Substitutions in an antibody Fv against an archaeal DUF2769 protein

The target came from an archaeal DUF2769 domain-containing protein: MPEEMSPEEMEQKKEMVISMCICPSCPSWVECGEKGGYCFPTIGKSDCINEESGCICGGCPVTEEMGLTNVYYCTRGSEKEQLGK

The starting binder was this antibody Fv: VH: DVQLQESGPSLVKPSQTLSLTCSVTGDSVKNGLWSWIRKFPGNRLEYMGYVDEDGRAYYNPSLKSRISITRDTSKNQYYLDLNSVTTEDTATYYCANFMLGYWGQGTLVTVSA VL: DIVLTQSPATLSVTPGNSVSLSCRASQSVYINLHWYQQKSHESPRLLIKYASTLESGIPSRFSGSGSGTDFTLSINSVETEDFGMYFCQQSRVHPFTFGGGTKLEIK

Folding the sequences together gives this model.
């Protein structure tokens, strides 16, 4: 089980994820002012991306860094949300 | 360790299709995203495209409909086809993983009459 | 496409001296900027990933800095094995693009 993070630690990790994010290069990406990071628990699924037109999450550095196991976070929700199903 | 190696012809005539193979060892082609890159004379590098984990390919718009990237998971290989080549397609071609941490040795392809 | 402009085009240096190479992006790539070395007849070799993270096995005399649009690769006390081409590459927006390169050569 991951360690519980403080709200401040959570926000710092969120900012790091957004900085490393390659979602804007994804075939499913829709430009709507979002910054990506849909895999992260406090971001979750996109309000703008509705079609699964290809996924690069398996090659994303955040996947390796955070040990992520799912795909299509943009349409299906964060890692935590998908594992909760 | 992951290793990639390009193979194919070194000379292709204008208007023909350039076809290259990348052989991958140390990982399964099914388990990743895999890229083609080329380097022109004069040291200009161009990212050509990739094939994803579902076997779908995504291409640099500069190559439009001339490019095809495919894979064969049973042979642990993926491929580049570039149609209707001209002398401007003369370059060293590299295969690499998606984020370009592992590269093949590169193969020079000359397009000449 | 995001254009990466590298400067200078050529940098002549005496071994033992330090140098800095510049890469400027036409729009923000956040920290999705990577540095490669390519020696004659070799494939590119990843040096720095995500602007400042040293790739495993790369000597600590290499370092990277910057974010957004302005990035620097620094080589402290250049060694003779460091001569060759250096490229930056962005992975924020498809298609990924490379800079035009800086040639590091012996003075």
């Amino acid at each position: 089980m991951p360690e519980e993070m403080s709200p401040e630690e959570m926000e710092q990790k969120k900012e790091m994820v957004i900085s490393m994010c390659i979602c804007p290069s994804c075939p499913s990406w829709v430009e709507c002012g979002e910054k990506g990071g849909y895999c992260f628990p406090t971001i979750g699924k996109s309000d703008c991306i509705n079609e699964e037109s290809g996924c690069i999450c398996g090659g994303c550095p955040v996947t390796e860094e955070m040990g992520l196991t799912n795909v299509y976070y943009c349409t299906r929700g964060s890692e935590k949300e998908q594992l909760g199903k | 360790d992951v290793q990639l190696q390009e193979s194919g012809p070194s000379l292709v005539k204008p208007s023909q299709t350039l076809s290259l193979t990348c052989s991958v060892t140390g990982d399964s082609v099914k388990n990743g995203l895999w890229s083609w890159i080329r380097k022109f004379p004069g040291n200009r590098l161009e990212y050509m495209g990739y094939v994803d984990e579902d076997g779908r390919a995504y291409y640099n718009p500069s190559l439009k409909s001339r490019i095809s990237i495919t894979r064969d998971t049973s042979k642990n290989q993926y491929y580049l086809d570039l149609n209707s080549v001209t002398t401007e397609d003369t370059a060293t071609y590299y295969c690499a993983n998606f984020m370009l941490g592992y590269w093949g040795q590169g193969t020079l392809v000359t397009v000449s009459a | 496409d995001i254009v990466l402009t590298q400067s200078p085009a050529t940098l002549s240096v005496t071994p033992g001296n330090s140098v800095s190479l510049s890469c400027r992006a036409s729009q923000s790539v956040y920290i999705n900027l990577h540095w490669y070395q390519q020696k004659s007849h070799e494939s590119p070799r990843l040096l720095i990933k995500y602007a400042s993270t040293l790739e495993s096995g790369i000597p600590s005399r290499f370092s990277g800095s910057g974010s957004g649009t302005d990035f620097t690769l620094s080589i402290n006390s250049v060694e003779t094995e460091d001569f060759g081409m250096y490229f930056c590459q962005q992975s924020r927006v498809h298609p990924f693009t490379f800079g035009g390169g800086t040639k590091l050569e012996i003075k």

Let us begin with the site. H: and L: mark the binder's heavy and light chains, each numbered sequentially, and residues without a prefix belong to the target. The light chain lay along a largely helical stretch from Ile18 to Ser25 and reached across to Pro61. The heavy chain covered Pro27 and a nonpolar patch formed by Ile22, Ile56, Gly58 and Gly59, beside the loop residues Glu52 to Cys55 and Tyr72. Every structure and every effect on binding here was computed, and none was measured.

1. The first variant combined H:D52T with L:Y50H, and its predicted effect on binding was favorable. In CDR-H2, H:Asp52 had grazed the target's Gly54 and Cys55, while the uncharged threonine grazed only Cys55. In CDR-L2, the smaller histidine kept the tyrosine's contact with Pro61 but lost Met20. These contacts did not explain the gain or show which substitution supplied it. Both were carried forward.

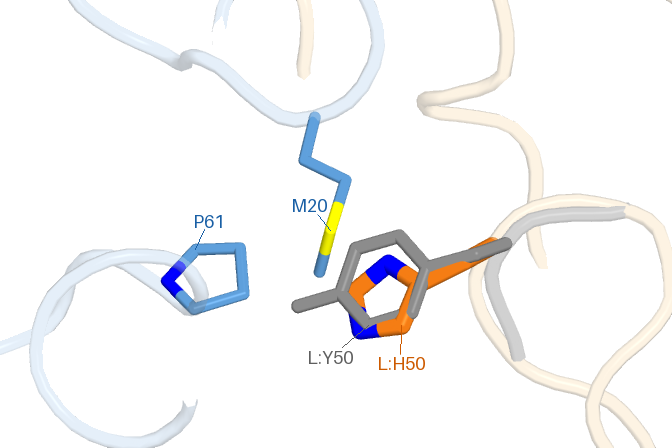
L:Y50H is shown with the old side chain in gray, the new one in orange, and target Met20 and Pro61 in blue. These views use one predicted model apiece and draw its polar contacts as dashes; the text follows the consensus of the predictions, so the two can differ.

2. For L:S91N with L:R92S, the computed change in binding was a large decrease. In CDR-L3, L:Ser91 had only skimmed the target, but L:Arg92 had rested on Pro24 and hydrogen-bonded to the backbone of Ile18, Cys21 and Ser25. The variant could not be placed reliably. Serine probably lacked the reach to replace arginine, although the asparagine may also have contributed.

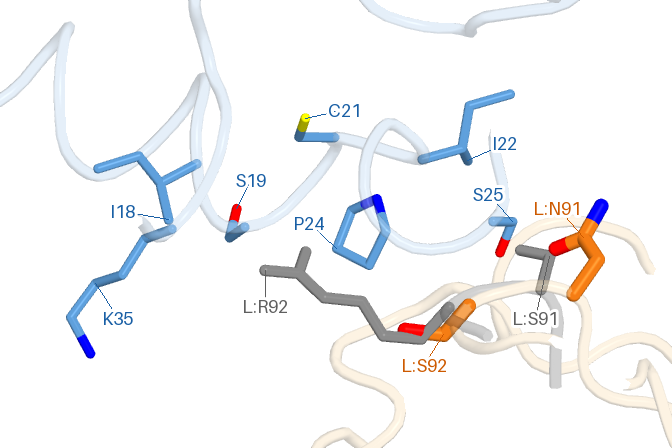
L:R92S and L:S91N are shown with target Ile18, Cys21, Pro24 and Ser25.

3. When we turned to L:Y30M, modelled binding came out about level with the running best. This CDR-L1 tyrosine had leaned on Ser19, and the flexible methionine touched both Ser19 and Ile18. The aromatic ring thus seemed dispensable, but the added contact brought no clear advantage, and the tyrosine stayed.

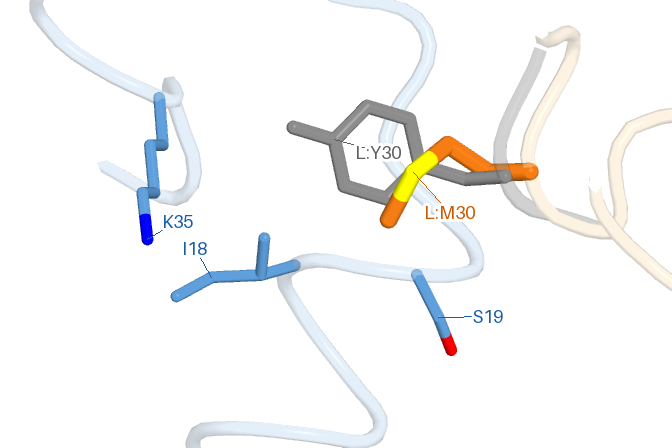
L:Y30M appears beside target Ile18, Ser19 and Lys35.

4. Against H:R56G, the running best was expected to remain by far the better binder. The arginine in CDR-H2 had hydrogen-bonded to Tyr72, and with glycine no dependable binding mode emerged. Glycine removes the side chain and loosens the backbone, so either the lost bond or a floppier loop could have been responsible.

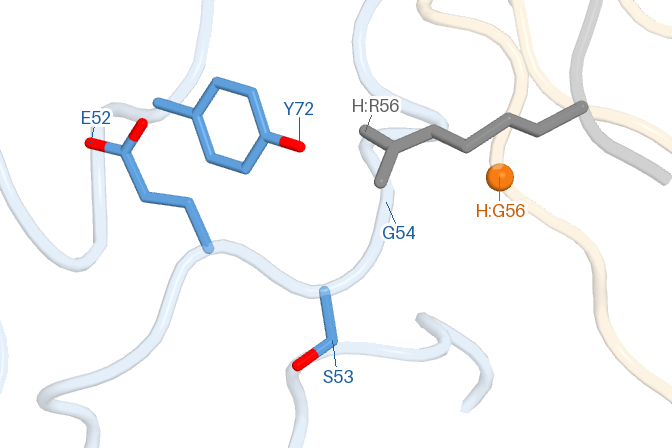
H:R56G is shown with target Glu52, Ser53, Gly54 and Tyr72.

5. The predicted effect of H:F98Y on binding was strongly unfavorable. H:Phe98, in CDR-H3, had nestled against Ile22, Ile56 and Gly59, whereas the tyrosine variant had no trustworthy placement. Notice that the only difference was a hydroxyl. That group needs both room and a polar partner, and this patch may have offered neither.

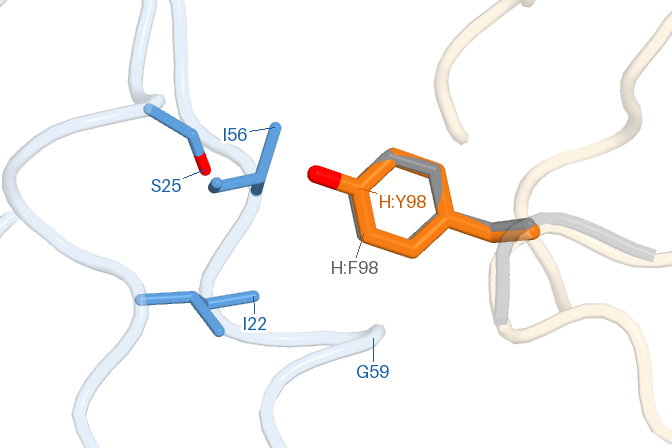
H:F98Y is laid onto the earlier design's pose, with target Ile22, Ile56 and Gly59.

6. Pairing H:Y58F with L:N32R produced a steep drop in computed binding. H:Tyr58 had contacted Pro27 and bonded to the Ser53 backbone, while L:Asn32 had bonded to the Met20 backbone. The new complex was too uncertain to read. A long, charged arginine may have fitted poorly in the asparagine's place, but this pair alone could not separate that from the missing hydroxyl.

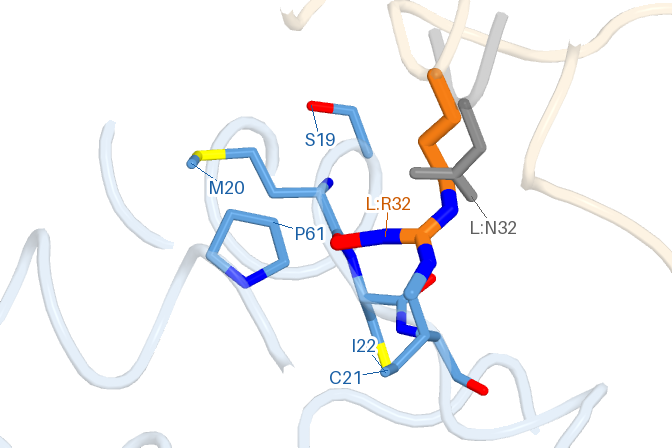
L:N32R is shown among target Ser19, Met20, Cys21, Ile22 and Pro61.

7. For H:T52D, which restored the starting aspartate, the result was a predicted loss of binding relative to the running best. The faint touch on Gly54 returned alongside Cys55, and H:Met99 picked up Pro61, so the contacts did not account for the loss. The reversal did isolate a benefit of threonine, perhaps because an unpaired charge is costly to shield from water.

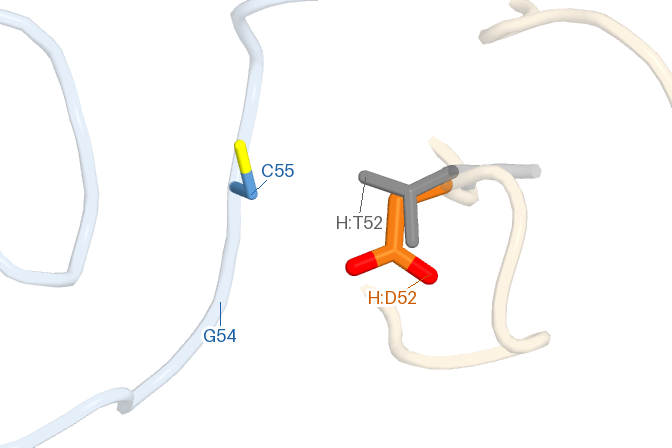
H:T52D appears next to target Gly54 and Cys55.

8. With L:S91V in place, the variant was expected to bind less well than the running best. Valine, like serine, only brushed Ile22 and Ser25. Elsewhere, new packing appeared at Ser25, Pro27 and Gly59, but H:Phe98 lost Ile22 and H:Arg56 lost its bond to Tyr72. The branched, nonpolar side chain may have shifted how the two chains sat on the target.

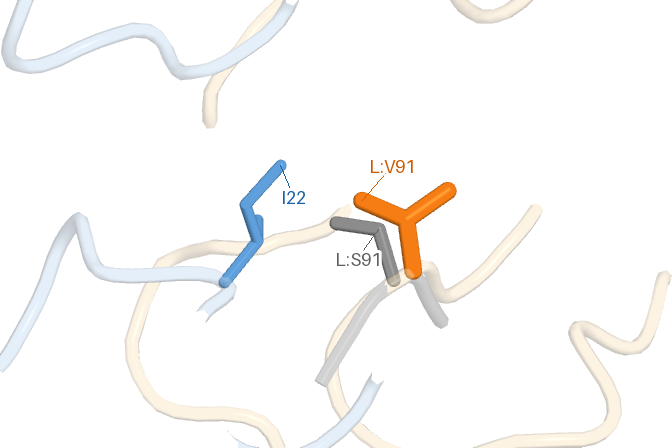
L:S91V is shown with target Ile22.

9. Together, L:Y30S and L:H94V had a strongly unfavorable effect on modelled binding. Their original rings had lain against Ser19 and Ser25, respectively, and with the smaller residues the binder found no convincing position. Since methionine had been tolerated at L:30, lost bulk there or loss of the histidine seemed plausible, but the two could not be told apart.

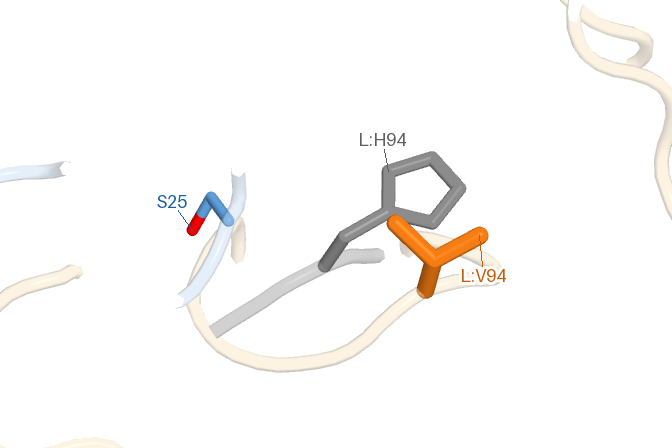
L:H94V is shown beside target Ser25.

10. The computed change in binding for H:E53Q was a decrease. This CDR-H2 glutamate had made glancing contact with Gly58, and glutamine grazed Cys55 instead. L:Phe96 gained packing against Ser25, but H:Arg56 lost its bond to Tyr72 and H:Phe98 lost Gly59. Because the two side chains are similar in size, the charge may have helped to position the loop.

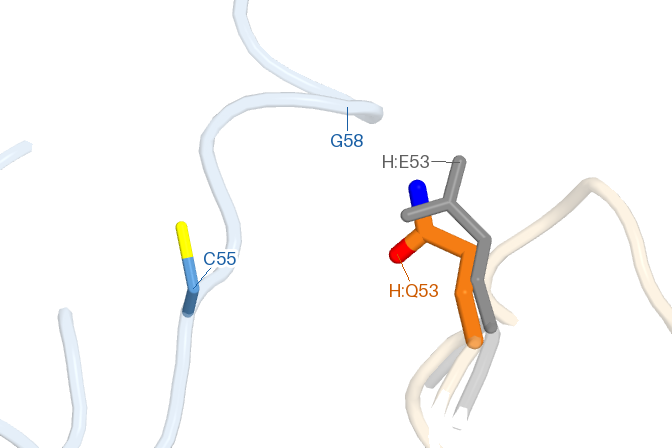
H:E53Q appears with target Cys55 and Gly58.

11. For H:F98L, predicted binding fell far below that of the running best. No reliable complex replaced the ring's packing against Ile22, Ile56 and Gly59. Leucine is also hydrophobic, which suggested that the patch needed the broad, flat shape of phenylalanine as well as its nonpolar character.

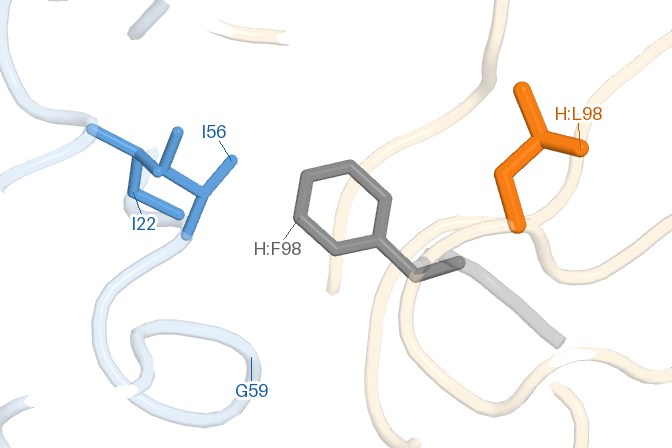
H:F98L is shown with target Ile22, Ile56 and Gly59.

12. Set against H:F98V, the running best was expected to be much the stronger binder. Valine was probably too short to span Ile22, Ile56 and Gly59, and the variant's placement was again uncertain. Phenylalanine stayed, having outranked both a more polar ring and smaller aliphatic side chains.

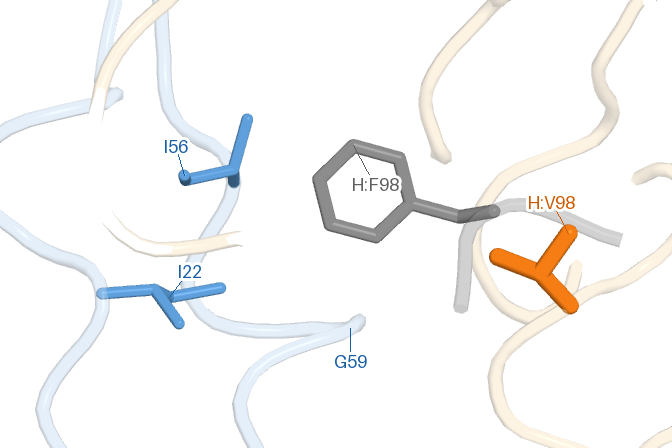
H:F98V is overlaid on the earlier design's pose, beside target Ile22, Ile56 and Gly59.

13. The predicted effect of H:Y58F with L:I31L was favorable. H:Phe58 kept Pro27, gave up the bond to Ser53 and touched Gly54, while H:Arg56 gained a bond to the Glu52 backbone. In CDR-L1, leucine kept Ser19 and Met20, reached Met16 and formed a backbone-to-backbone hydrogen bond with Ser19. Branching farther from the backbone may have suited this helical surface, though neither substitution could be credited alone. Both were kept, and the result pointed to L:N32R as the likelier problem in variant 6.

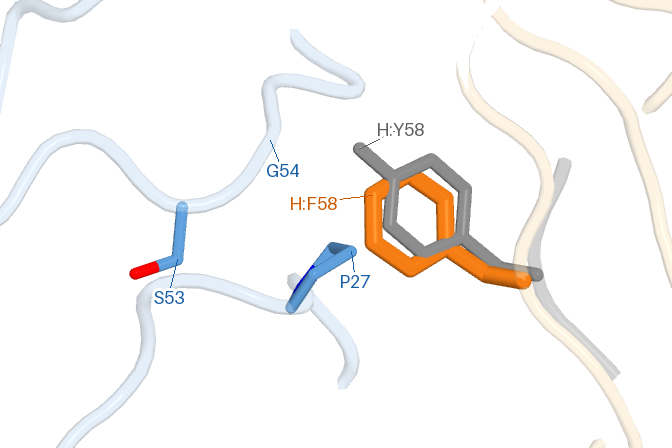
H:Y58F is shown with target Pro27, Ser53 and Gly54.

14. With H:D54E, computed binding increased. The CDR-H2 aspartate had scarcely reached Tyr72, whereas glutamate lay against it and formed a hydrogen bond. The charge was unchanged, so the likely explanation was reach, with an extra methylene bringing the carboxylate within bonding distance. This variant became the running best.

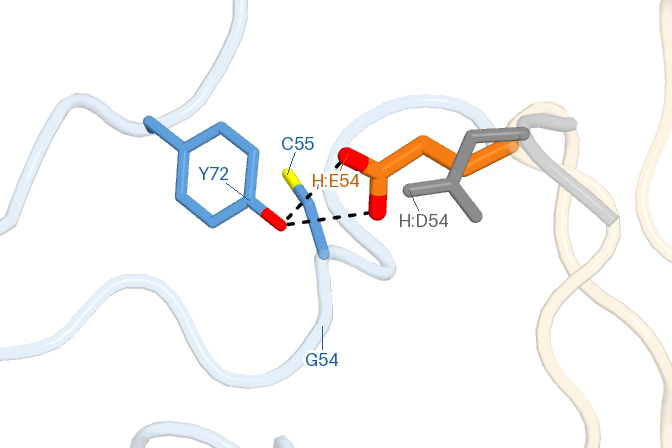
H:D54E appears beside target Gly54, Cys55 and Tyr72.

15. When we came to L:F96W, the result was a predicted gain in binding over the running best. The CDR-L3 phenylalanine had only skimmed Ser25. Tryptophan, with its larger ring and a donor NH, both pressed against it and hydrogen-bonded to it. H:Tyr50 also gained Pro27 and a bond to the Ser25 backbone, and H:Glu54 bonded to the Cys55 backbone. These gains apparently outweighed H:Phe58 losing Gly54 and L:Arg92 losing its backbone-to-backbone bond with Ser25. The tryptophan was carried forward.

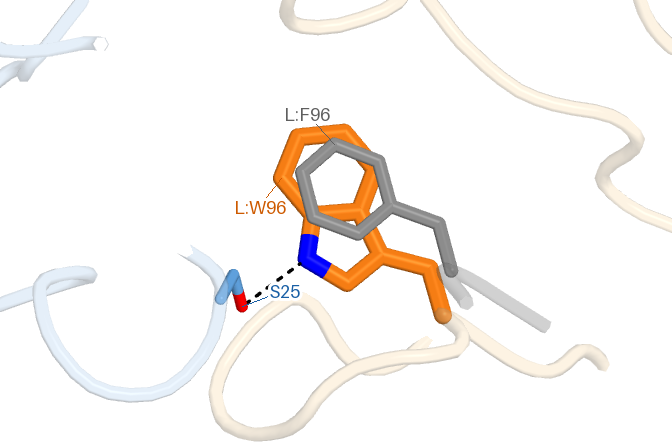
L:F96W is shown with target Ser25.

16. With L:H50D, the variant was expected to roughly match the running best as a binder. Histidine by then touched both Met20 and Pro61, and aspartate did the same. Elsewhere, the H:Phe58 and L:Arg92 contacts just lost returned, while those just gained by H:Tyr50 and H:Glu54 disappeared. The position seemed not to require a ring, but histidine was retained.

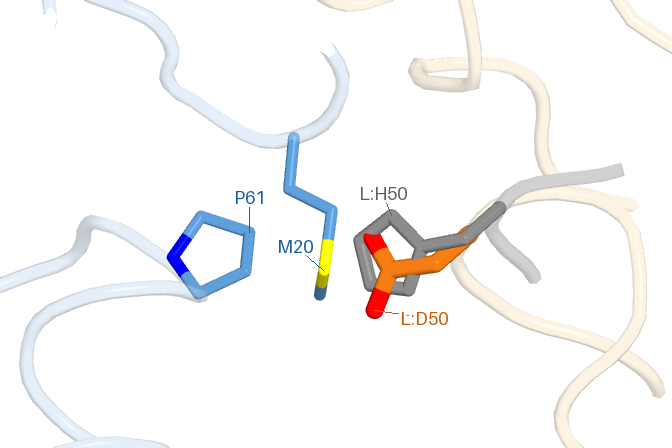
L:H50D appears with target Met20 and Pro61.

17. The modelled effect of H:Y50F on binding was essentially neutral. This CDR-H2 ring still rested on Pro27 and Ile56, but the bond to the Ser25 backbone went with the hydroxyl, and L:Leu31 regained Met20. The ring's packing probably mattered more than that bond. The running best kept its tyrosine.

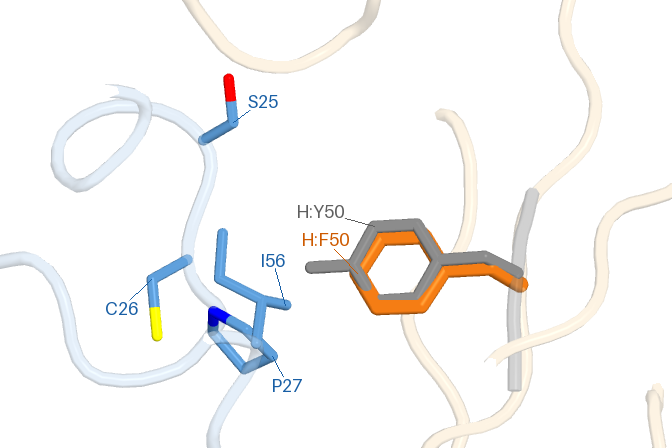
H:Y50F is shown among target Ser25, Cys26, Pro27 and Ile56.

18. For H:E54A with L:W96F, the computed change in binding was a decrease. Alanine made no lasting contact where glutamate had bonded to Cys55 and Tyr72, and phenylalanine merely brushed Ser25. Neighboring contacts shifted too, with H:Tyr50 losing Ser25 and Pro27. The loss agreed with variants 14 and 15, although it could not be divided between the substitutions, and neither was kept.

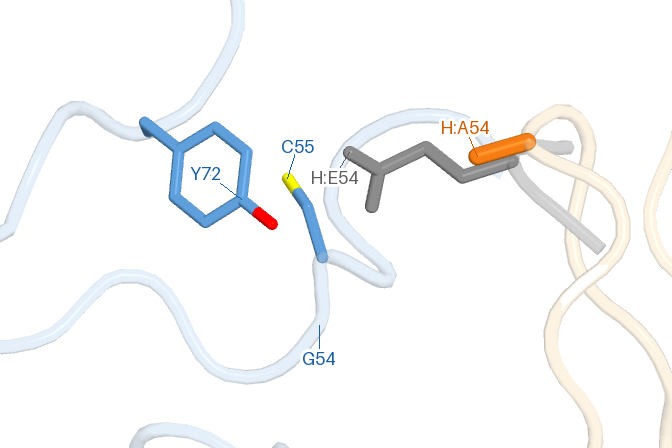
H:E54A is shown with target Gly54, Cys55 and Tyr72.

The best design overall was therefore variant 15, carrying H:D52T, H:D54E, H:Y58F, L:I31L, L:Y50H and L:F96W. It had a confidently modelled interface and was predicted to bind far better than the starting design.

Its sequence was: VH: DVQLQESGPSLVKPSQTLSLTCSVTGDSVKNGLWSWIRKFPGNRLEYMGYVTEEGRAFYNPSLKSRISITRDTSKNQYYLDLNSVTTEDTATYYCANFMLGYWGQGTLVTVSA VL: DIVLTQSPATLSVTPGNSVSLSCRASQSVYLNLHWYQQKSHESPRLLIKHASTLESGIPSRFSGSGSGTDFTLSINSVETEDFGMYFCQQSRVHPWTFGGGTKLEIK

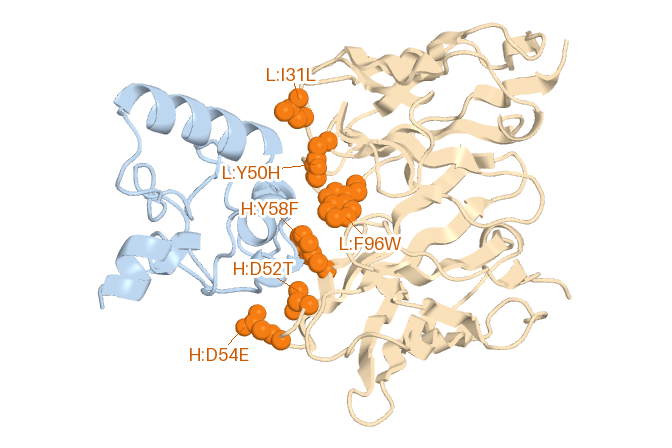
The whole final complex shows the target in pale blue, the binder in pale orange, and side chains that differ from the start as orange spheres.

So what did this target want from a binder? On the heavy chain, the predictions favored phenylalanine at H:98 against Ile22, Ile56 and Gly59, and aromatic rings at H:50 and H:58 near Pro27, where hydroxyls appeared optional. Toward the Glu52 to Cys55 loop and Tyr72, they favored long polar side chains, namely glutamate at H:54 and arginine at H:56, supported by threonine at H:52 and glutamate at H:53.

On the light chain, they favored tryptophan at L:96 and a small serine at L:91, both facing Ser25. Evidence from paired substitutions also supported leucine at L:31, histidine at L:94, and L:Asn32 and L:Arg92 as partners for the target's backbone. There was more latitude at L:30, which accepted methionine, and at L:50, which accepted aspartate.

The predictions argued most strongly against shrinking H:Phe98, adding a hydroxyl to it, or replacing H:Arg56 with glycine. They also discouraged aspartate at H:52, glutamine at H:53 and valine at L:91, even though those residues hardly met the target.